Student: The target is a DUF2383 domain-containing protein from Actinomycetota.

Target sequence: MSYTTEEGRERILGDIALAADQLALAVAALGEAYEELDERTADQLESALFRPASQAYGRLRRTHAEFAQRSGLPGQSFERSSGGMHSADPRVYVERAVQAIEEADHVLAELQDSMLPVEVGDRELREGLSAVREAIGNLPAHAQRLMRAQGR

Starting nanobody, numbered sequentially along the chain: EVQLVESGGGVVQPGGSLRLSCAASGFTFSIKMMSWVRQAPGKGPEWVSSILGRSGYILYADSVKGRFTISRDNSKNTLYLQMNSLRPEDTALYYCARDVLKQAILWHPIYLDHSSQGTLVTVSS

A model of the two together, with the target as the first chain:
């Protein structure tokens, strides 16, 4: 049973905000790992993880804002969720970032599978969601390779 | 001892511009992520922008994107914030800080460096 058009758009905005909060968490965790790593590994983390995650986060924020505007709905506040993380070990931060990226991808995948983005007929929304998922899809694997190389 | 000294604040009309500076000492500035944080009267600290030390990759809060430009000069250990198209809501005490992106995103409360005094920006017509 589909909701009214307004209810469907509000759910889309809520799901995007949830995924964006997870990407923000990932970016912050990667920034912390960057500060704790040696120069070579930090440069690899930046290029392979931090920059792509930051760019995906920015794209998702824009997708949210533009969809809210086209829908005539107020944008939702993006809240940084979740409890603190205490560690000097950069692997802990990378693992937290991977978990957040995977959760963001899961939320966006469920949203795409729901048919809501198709039902509202918004091409820019669908393109934004797909672009973000494409950008983050390989990041967990990149993180795994980076951490294994450091462990030698 | 870590020291961060902000300057460049002042009173400006809406639509005006200011350039803030932050002189840093006591740590390896060139590798450290640096941030600007602001605190409006009666409100908690708000993250404004961050810049990575090595690459210079930049992040902005949505509220300032397109209007503010963060930069750094690693040879002078100095962080900058060029603020254009200023609005009354930009009125705040501005601080530079290390590691604030982590605090702003992961821990919610922002703890500012006690050695930093900040620089006041007042935007009023």
């Amino acid at each position: 049973m589909s909701y009214t058009t307004e209810e469907g758009r509000e759910r889309i905005l809520g799901d995007i905000a949830l995924a964006a909060d997870q990407l923000a968490l990932a970016v912050a965790a990667l920034g912390e790992a960057y500060e704790e790593l040696d120069e070579r590994t930090a440069d690899q983390l930046e290029s392979a993880l931090f920059r792509p995650a930051s760019q995906a986060y920015g794209r998702l924020r824009r997708t949210h804002a533009e969809f809210a505007q086209r829908s005539g709905l107020p944008g939702q506040s993006f809240e940084r969720s979740s409890g603190g993380m205490h560690s000097a070990d950069p692997r802990v931060y990378v693992e937290r970032a991977v978990q957040a990226i995977e959760e963001a991808d899961h939320v966006l995948a469920e949203l795409q599978d729901s048919m809501l983005p198709v039902e509202v007929g918004d091409r820019e929304l669908r393109e934004g969601l797909s672009a973000v998922r494409e950008a983050i899809g390989n990041l967990p694997a990149h993180a795994q390779r980076l951490m294994r190389a450091q462990g030698r | 001892e870590v020291q961060l000294v902000e300057s460049g604040g002042g009173v400006v009309q809406p639509g005006g511009s200011l350039r803030l500076s932050c002189a840093a000492s006591g740590f390896t500035f060139s590798i450290k992520m640096m941030s600007w944080v602001r605190q409006a009267p009666g409100k908690g600290p708000e993250w404004v922008s961050s810049i990575l030390g090595r690459s210079g990759y930049i992040l902005y809060a949505d509220s300032v994107k397109g209007r503010f430009t963060i930069s750094r000069d690693n040879s002078k250990n100095t962080l900058y914030l060029q603020m254009n198209s200023l609005r009354p809501e930009d009125t705040a005490l501005y601080y530079c800080a290390r590691d604030v992106l982590k605090q702003a995103i992961l821990w919610h409360p922002i703890y500012l460096d006690h050695s930093s005094q900040g620089t006041l920006v007042t935007v009023s017509s």

Tutor: All structures and binding effects here are computed predictions, not measurements.

Student: Would you expect the binder substitution I105→T to destabilise the complex?

Tutor: Yes, it is likely destabilised. I105 rests against A24 and A28 on a target helix, while the variant has no reliably predicted pose. Threonine is probably too small and polar for that surface. The starting design remains the baseline.

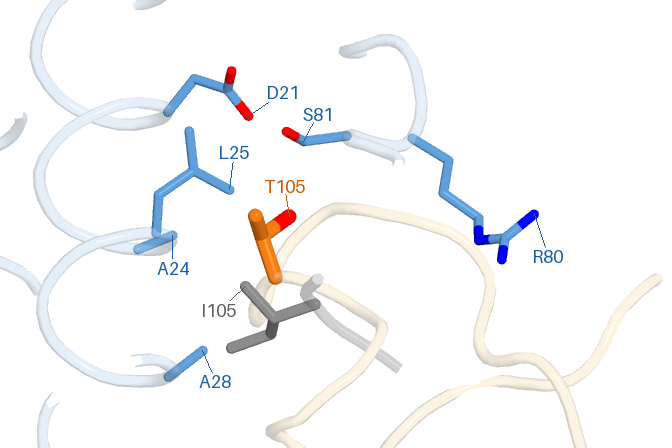
I105→T near target A24 and A28, with the old side chain gray, the new one orange and target residues blue. Here and below, any dashes link polar atoms that lie close in one sampled model; only those that persist from model to model count as bonds in the text.

Student: Does I31→N/M33→R improve recognition of the target?

Tutor: No, predicted recognition worsens greatly. I31 only grazes target E35, but M33 makes a backbone hydrogen bond to it. The variant cannot be placed with confidence. Arginine may fit poorly here, though either substitution could be responsible.

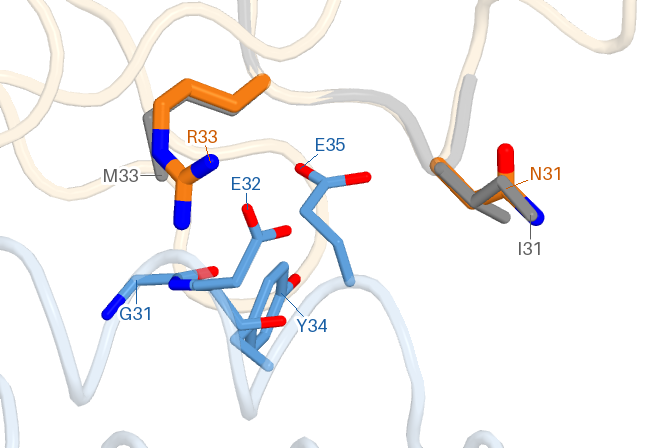
I31→N/M33→R laid onto the earlier pose, near target Y34 and E35.

Student: How does K102→H/L106→Q fare against the baseline?

Tutor: It is predicted to fare worse. K102 forms a salt bridge with target E32, and L106 lies against target L25. The variant's pose is uncertain, but giving up a positive charge, a hydrophobic contact or both could explain the loss.

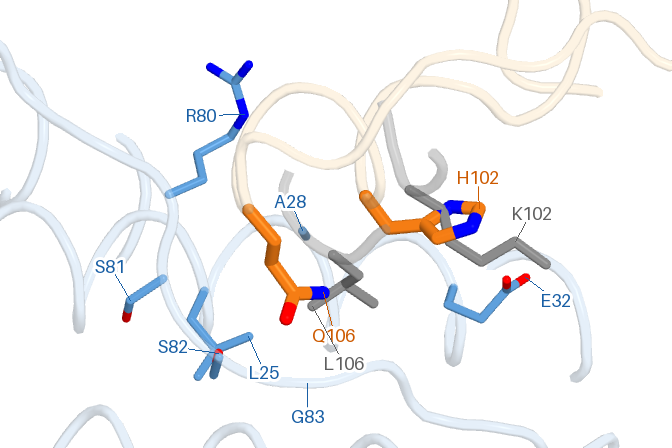
K102→H/L106→Q laid onto the earlier pose, near target L25 and E32.

Student: Briefly: W107→G and binding?

Tutor: It improves predicted binding. Tryptophan contacts target G84 and M85, whereas glycine has no lasting partner. However, binder I105 and H108 both gain hydrogen bonds with target R80, suggesting that the smaller, more flexible residue lets the loop settle. G107 joins the baseline.

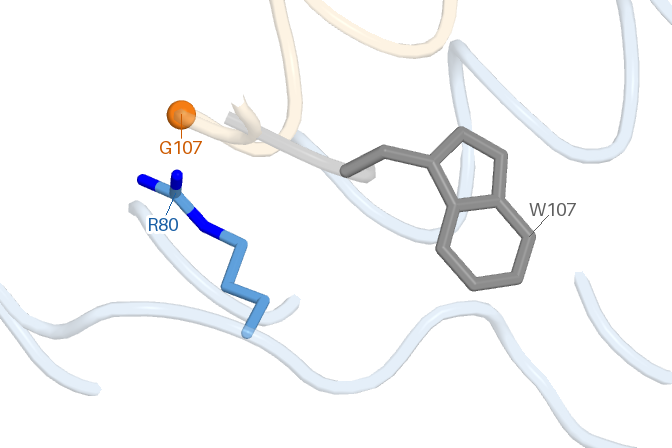
W107→G near target R80, with the old binder laid onto the new pose.

Student: Would you expect L106→G to destabilise the complex?

Tutor: Yes, it is likely much less stable. L106 now sits against target L25, A28 and R80, and no dependable pose emerges without it. This baseline seems to rely on that hydrophobic side chain.

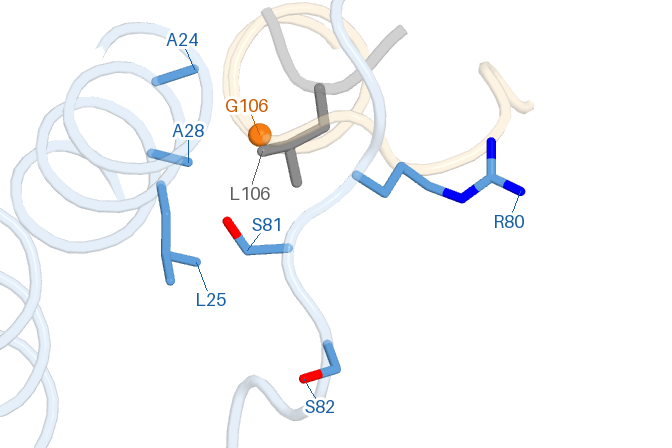
L106→G near target L25, A28 and R80.

Student: Does K102→Q confer improved recognition?

Tutor: No, modelled recognition worsens. Lysine lies against target E32, while glutamine contacts target A28 instead. A neutral amide probably complements this acidic neighbourhood less well than a positive charge.

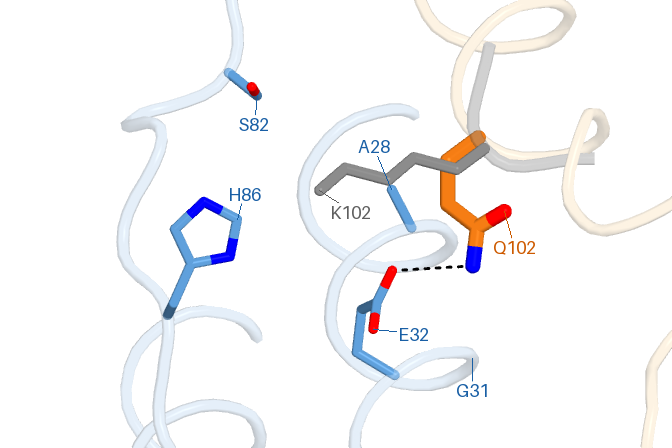
K102→Q near target A28 and E32.

Student: How does L101→K compare with the baseline?

Tutor: It fares worse in the predictions. L101 only brushes target F50, and the variant has no trustworthy pose. So light a contact does not readily explain the loss.

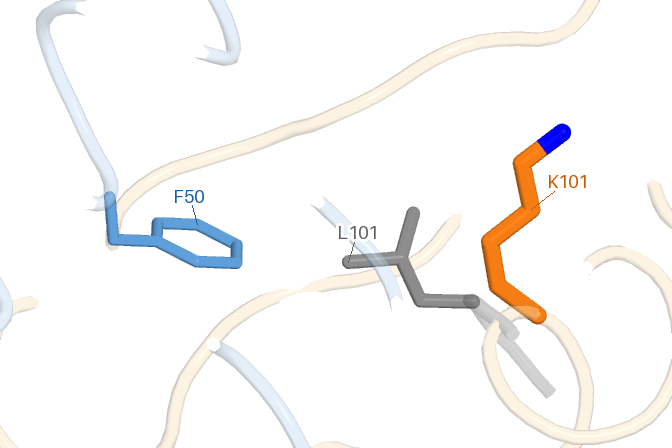
L101→K near target F50.

Student: Briefly: H108→E and binding?

Tutor: Essentially no predicted effect. Histidine hydrogen-bonds to the backbone of target R80 and leans on target S82, while glutamate merely skims S82. Those histidine contacts appear dispensable, but with nothing gained, the baseline stays.

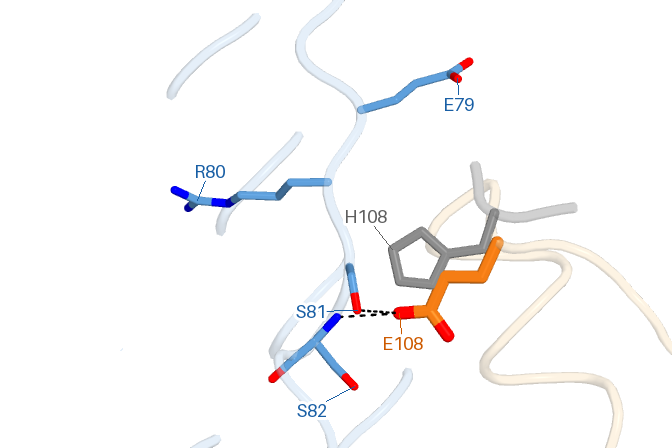
H108→E near target R80 and S82.

Student: Would you expect I31→K/I105→L to destabilise the complex?

Tutor: No, it is likely stabilised, and both substitutions are carried forward. Position 105 trades target A24 for target V27, A28 and Y57, keeping its backbone hydrogen bond to R80. K31 lightly reaches target E35 and E39, where isoleucine had no consistent contact. Binder R54 gains a backbone hydrogen bond to target Y34, while H108 loses its bond to target R80. Leucine's shape may suit the hydrophobic patch, and lysine's charge the acidic one, but this round cannot separate them.

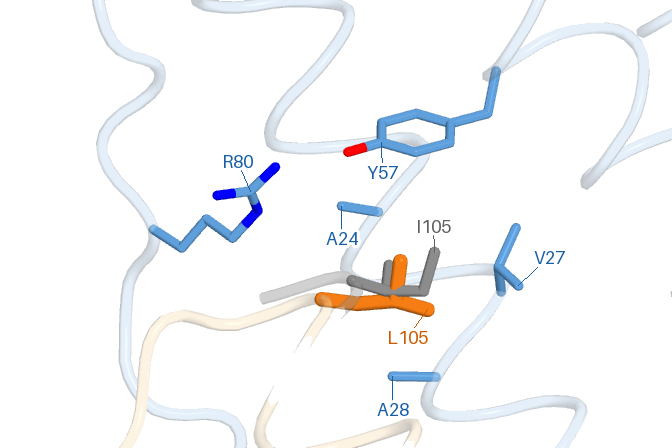
I105→L near target V27, A28 and Y57.

Student: On this baseline, does L106→G improve recognition?

Tutor: No, predicted recognition is about unchanged, so L106 stays. Its packing against target L25 and R80 gives way to glancing contacts. Binder L105 shifts from target A28 to A24, K102 also leaves A28, and R54 loses its backbone bond to target Y34. The same substitution was very costly earlier, so perhaps L105 now anchors the loop well enough to compensate.

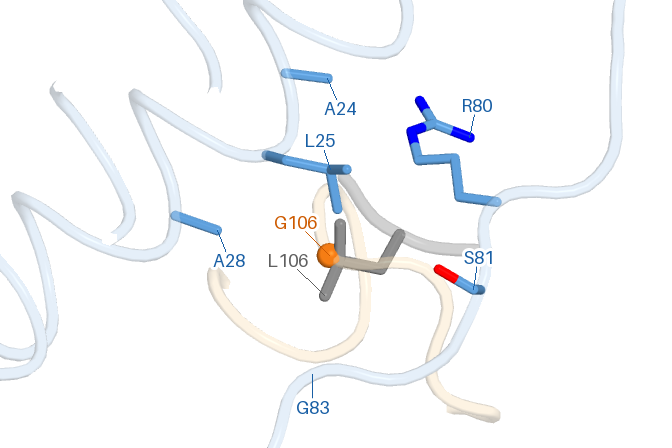
L106→G near target A24, L25, A28 and R80.

Student: How does G53→R/I105's replacement, L105→T, fare as a pair?

Tutor: Far worse, by prediction. Glycine scarcely meets target Y34, whereas R53 packs against it and hydrogen-bonds with both Y34 and L37. T105 touches target A24 and V27 but gives up A28, Y57 and the bond to R80. Binder R54 also loses its backbone bond to target Y34, and H108 its contact with target S82. Threonine is a suspect, given the first round, though arginine may contribute.

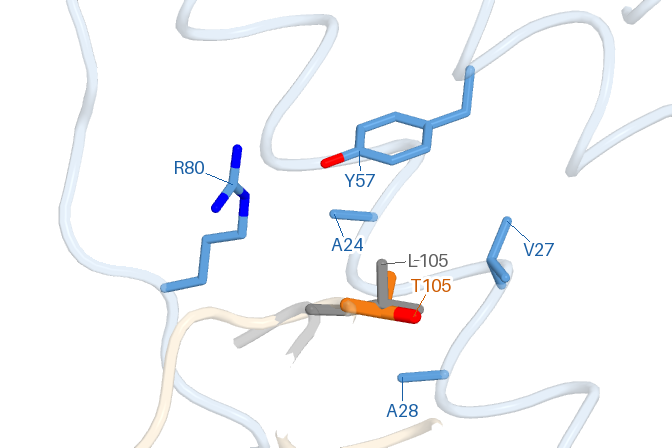
L105→T near target A24, V27, Y57 and R80.

Student: Briefly: L105→F/G107→P and binding?

Tutor: The pair greatly impairs predicted binding. Of leucine's target partners, F105 keeps only A28, and P107 loses glycine's faint touch on target R80. Binder R54, L106 and H108 shed contacts too. M33 gains target G31, but binder D99 approaches the like-charged target E32. A bulky ring, a rigid proline or both may distort the loop.

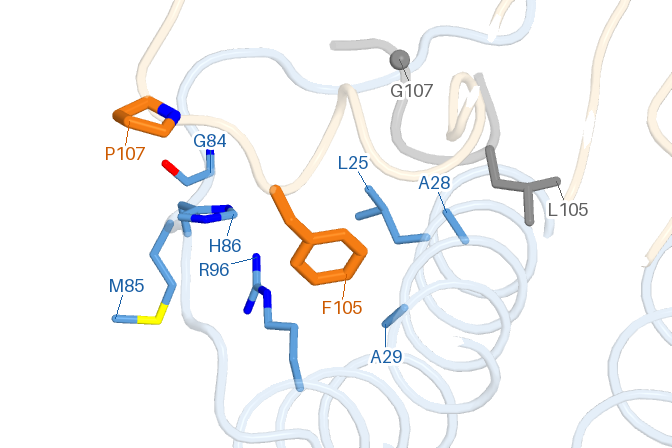
L105→F/G107→P near target L25, A28 and M85, with the old binder laid onto the new pose.

Student: Would you expect Y57→W/L105→M in the binder to destabilise the complex?

Tutor: No, stability likely stays about the same, and neither is kept. Tryptophan retains tyrosine's contacts with target F50 and R51, adds Q55 and hydrogen-bonds to S54. Methionine keeps target V27, A28 and R80, exchanging target Y57 for A24. Binder R54, L106 and H108 each lose a contact, so gains and losses may cancel.

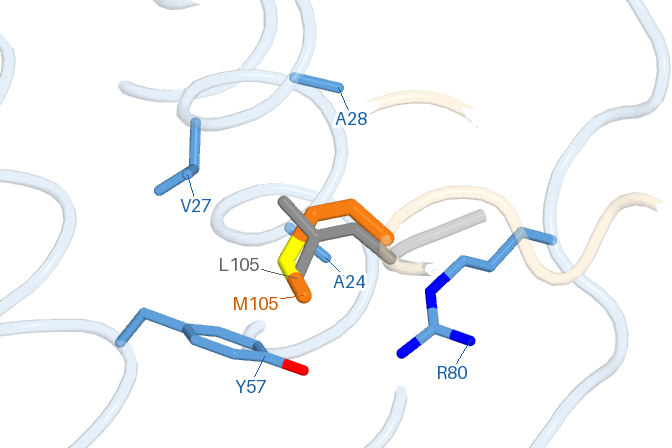
L105→M near target A24, V27, A28 and R80.

Student: Does M33→I confer improved recognition?

Tutor: Yes, predicted recognition improves greatly, and I33 enters the baseline. It keeps methionine's backbone hydrogen bond to target E35 and adds packing against G31, Y34 and E35. Binder S30 gains a hydrogen bond to target E39, and G53 and R54 gain bonds to target Y34. The compact, branched side chain probably fits the space beside the target's glycine and helps seat the neighbouring loops.

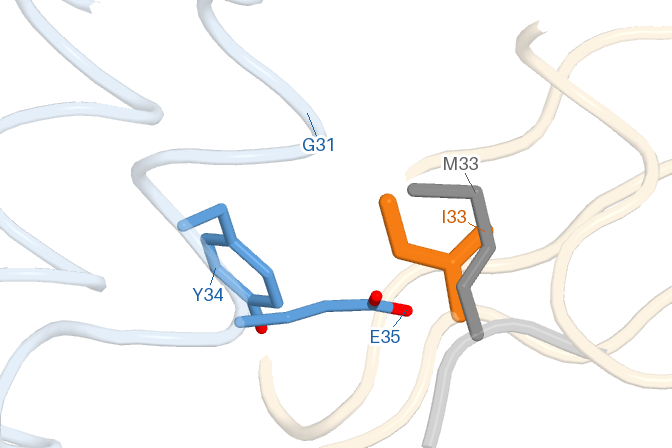
M33→I near target G31, Y34 and E35.

Student: How does L52→H fare against the baseline?

Tutor: It is predicted to fare far worse. L52 nestles among target Y34, E46 and F50, and the variant cannot be positioned reliably. A polar ring is probably a poor substitute for leucine beside those aromatic side chains.

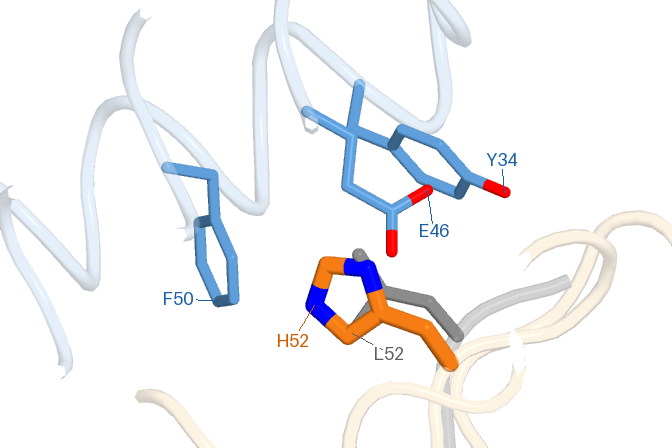
L52→H near target Y34, E46 and F50.

Student: Briefly: K31→M and binding?

Tutor: No appreciable effect is predicted, so K31 stays. Lysine skirts target Y34, E35, L37 and E39, while methionine settles against E39, and binder R54 loses its backbone bond to target Y34. A positive charge seems unnecessary here.

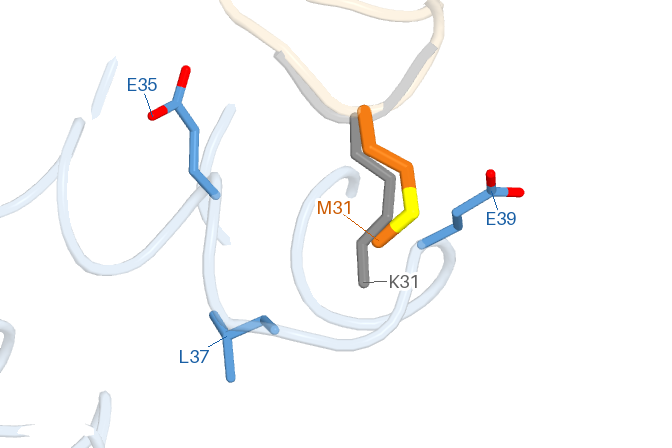
K31→M near target E35, L37 and E39.

Student: Would you expect K102→V to destabilise the complex?

Tutor: Yes, it is likely destabilised. Valine keeps lysine's contact with target A28 and adds E32, but binder S30 loses its hydrogen bond to target E39, and K32 its packing against target E35. As with glutamine, removing a positive charge near acidic residues may matter, even though K102 has no salt bridge in this baseline.

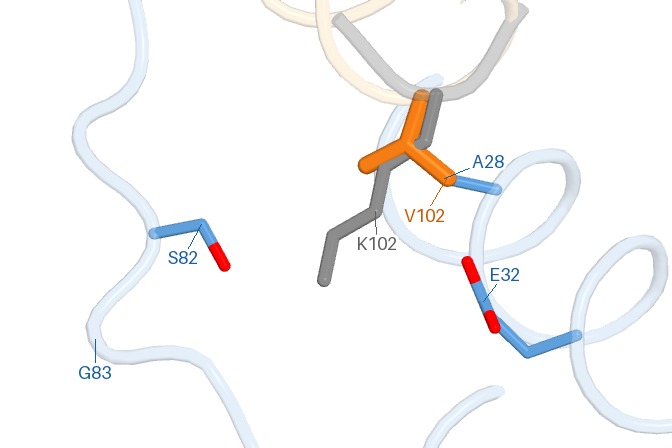
K102→V near target A28 and E32.

Student: Which design comes out best overall?

Tutor: The one carrying I31→K/M33→I/I105→L/W107→G. It is predicted to bind far better than the start, with a confidently modelled interface.

Its sequence: EVQLVESGGGVVQPGGSLRLSCAASGFTFSKKIMSWVRQAPGKGPEWVSSILGRSGYILYADSVKGRFTISRDNSKNTLYLQMNSLRPEDTALYYCARDVLKQALLGHPIYLDHSSQGTLVTVSS

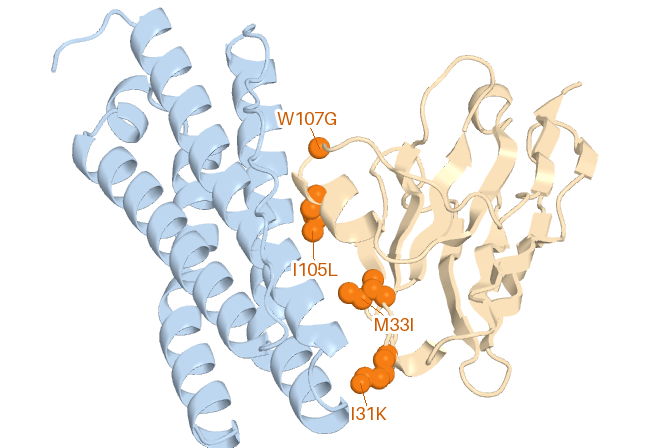
The whole final complex, with the target pale blue, the binder pale orange and side chains that differ from the start as orange spheres.

Student: What does this target want from a binder?

Tutor: The predictions favor well-fitted hydrophobic side chains against its helices: isoleucine at 33 beside target G31 and Y34, leucine at 52 beside target Y34 and F50, and leucine, or perhaps methionine, at 105 on target V27 and A28. They also favor lysine at 102, leucine at 101 and glycine at 107. Leucine is the safer choice at 106, although its importance depends on the rest of the design.

Around that core, the model places an aromatic binder residue at 57 against target F50 and R51, with salt bridges from binder K32, R54 and D62 to target E35, E39/D43 and R61 respectively. None of these is varied alone. Binder positions 31 and 108 tolerate some change.

The predictions argue against histidine at 52, lysine at 101, threonine at 105, neutral residues at 102 and tryptophan at 107. N31 with R33, R53 with T105, and F105 with P107 are also best avoided, though that evidence applies only to the pairs.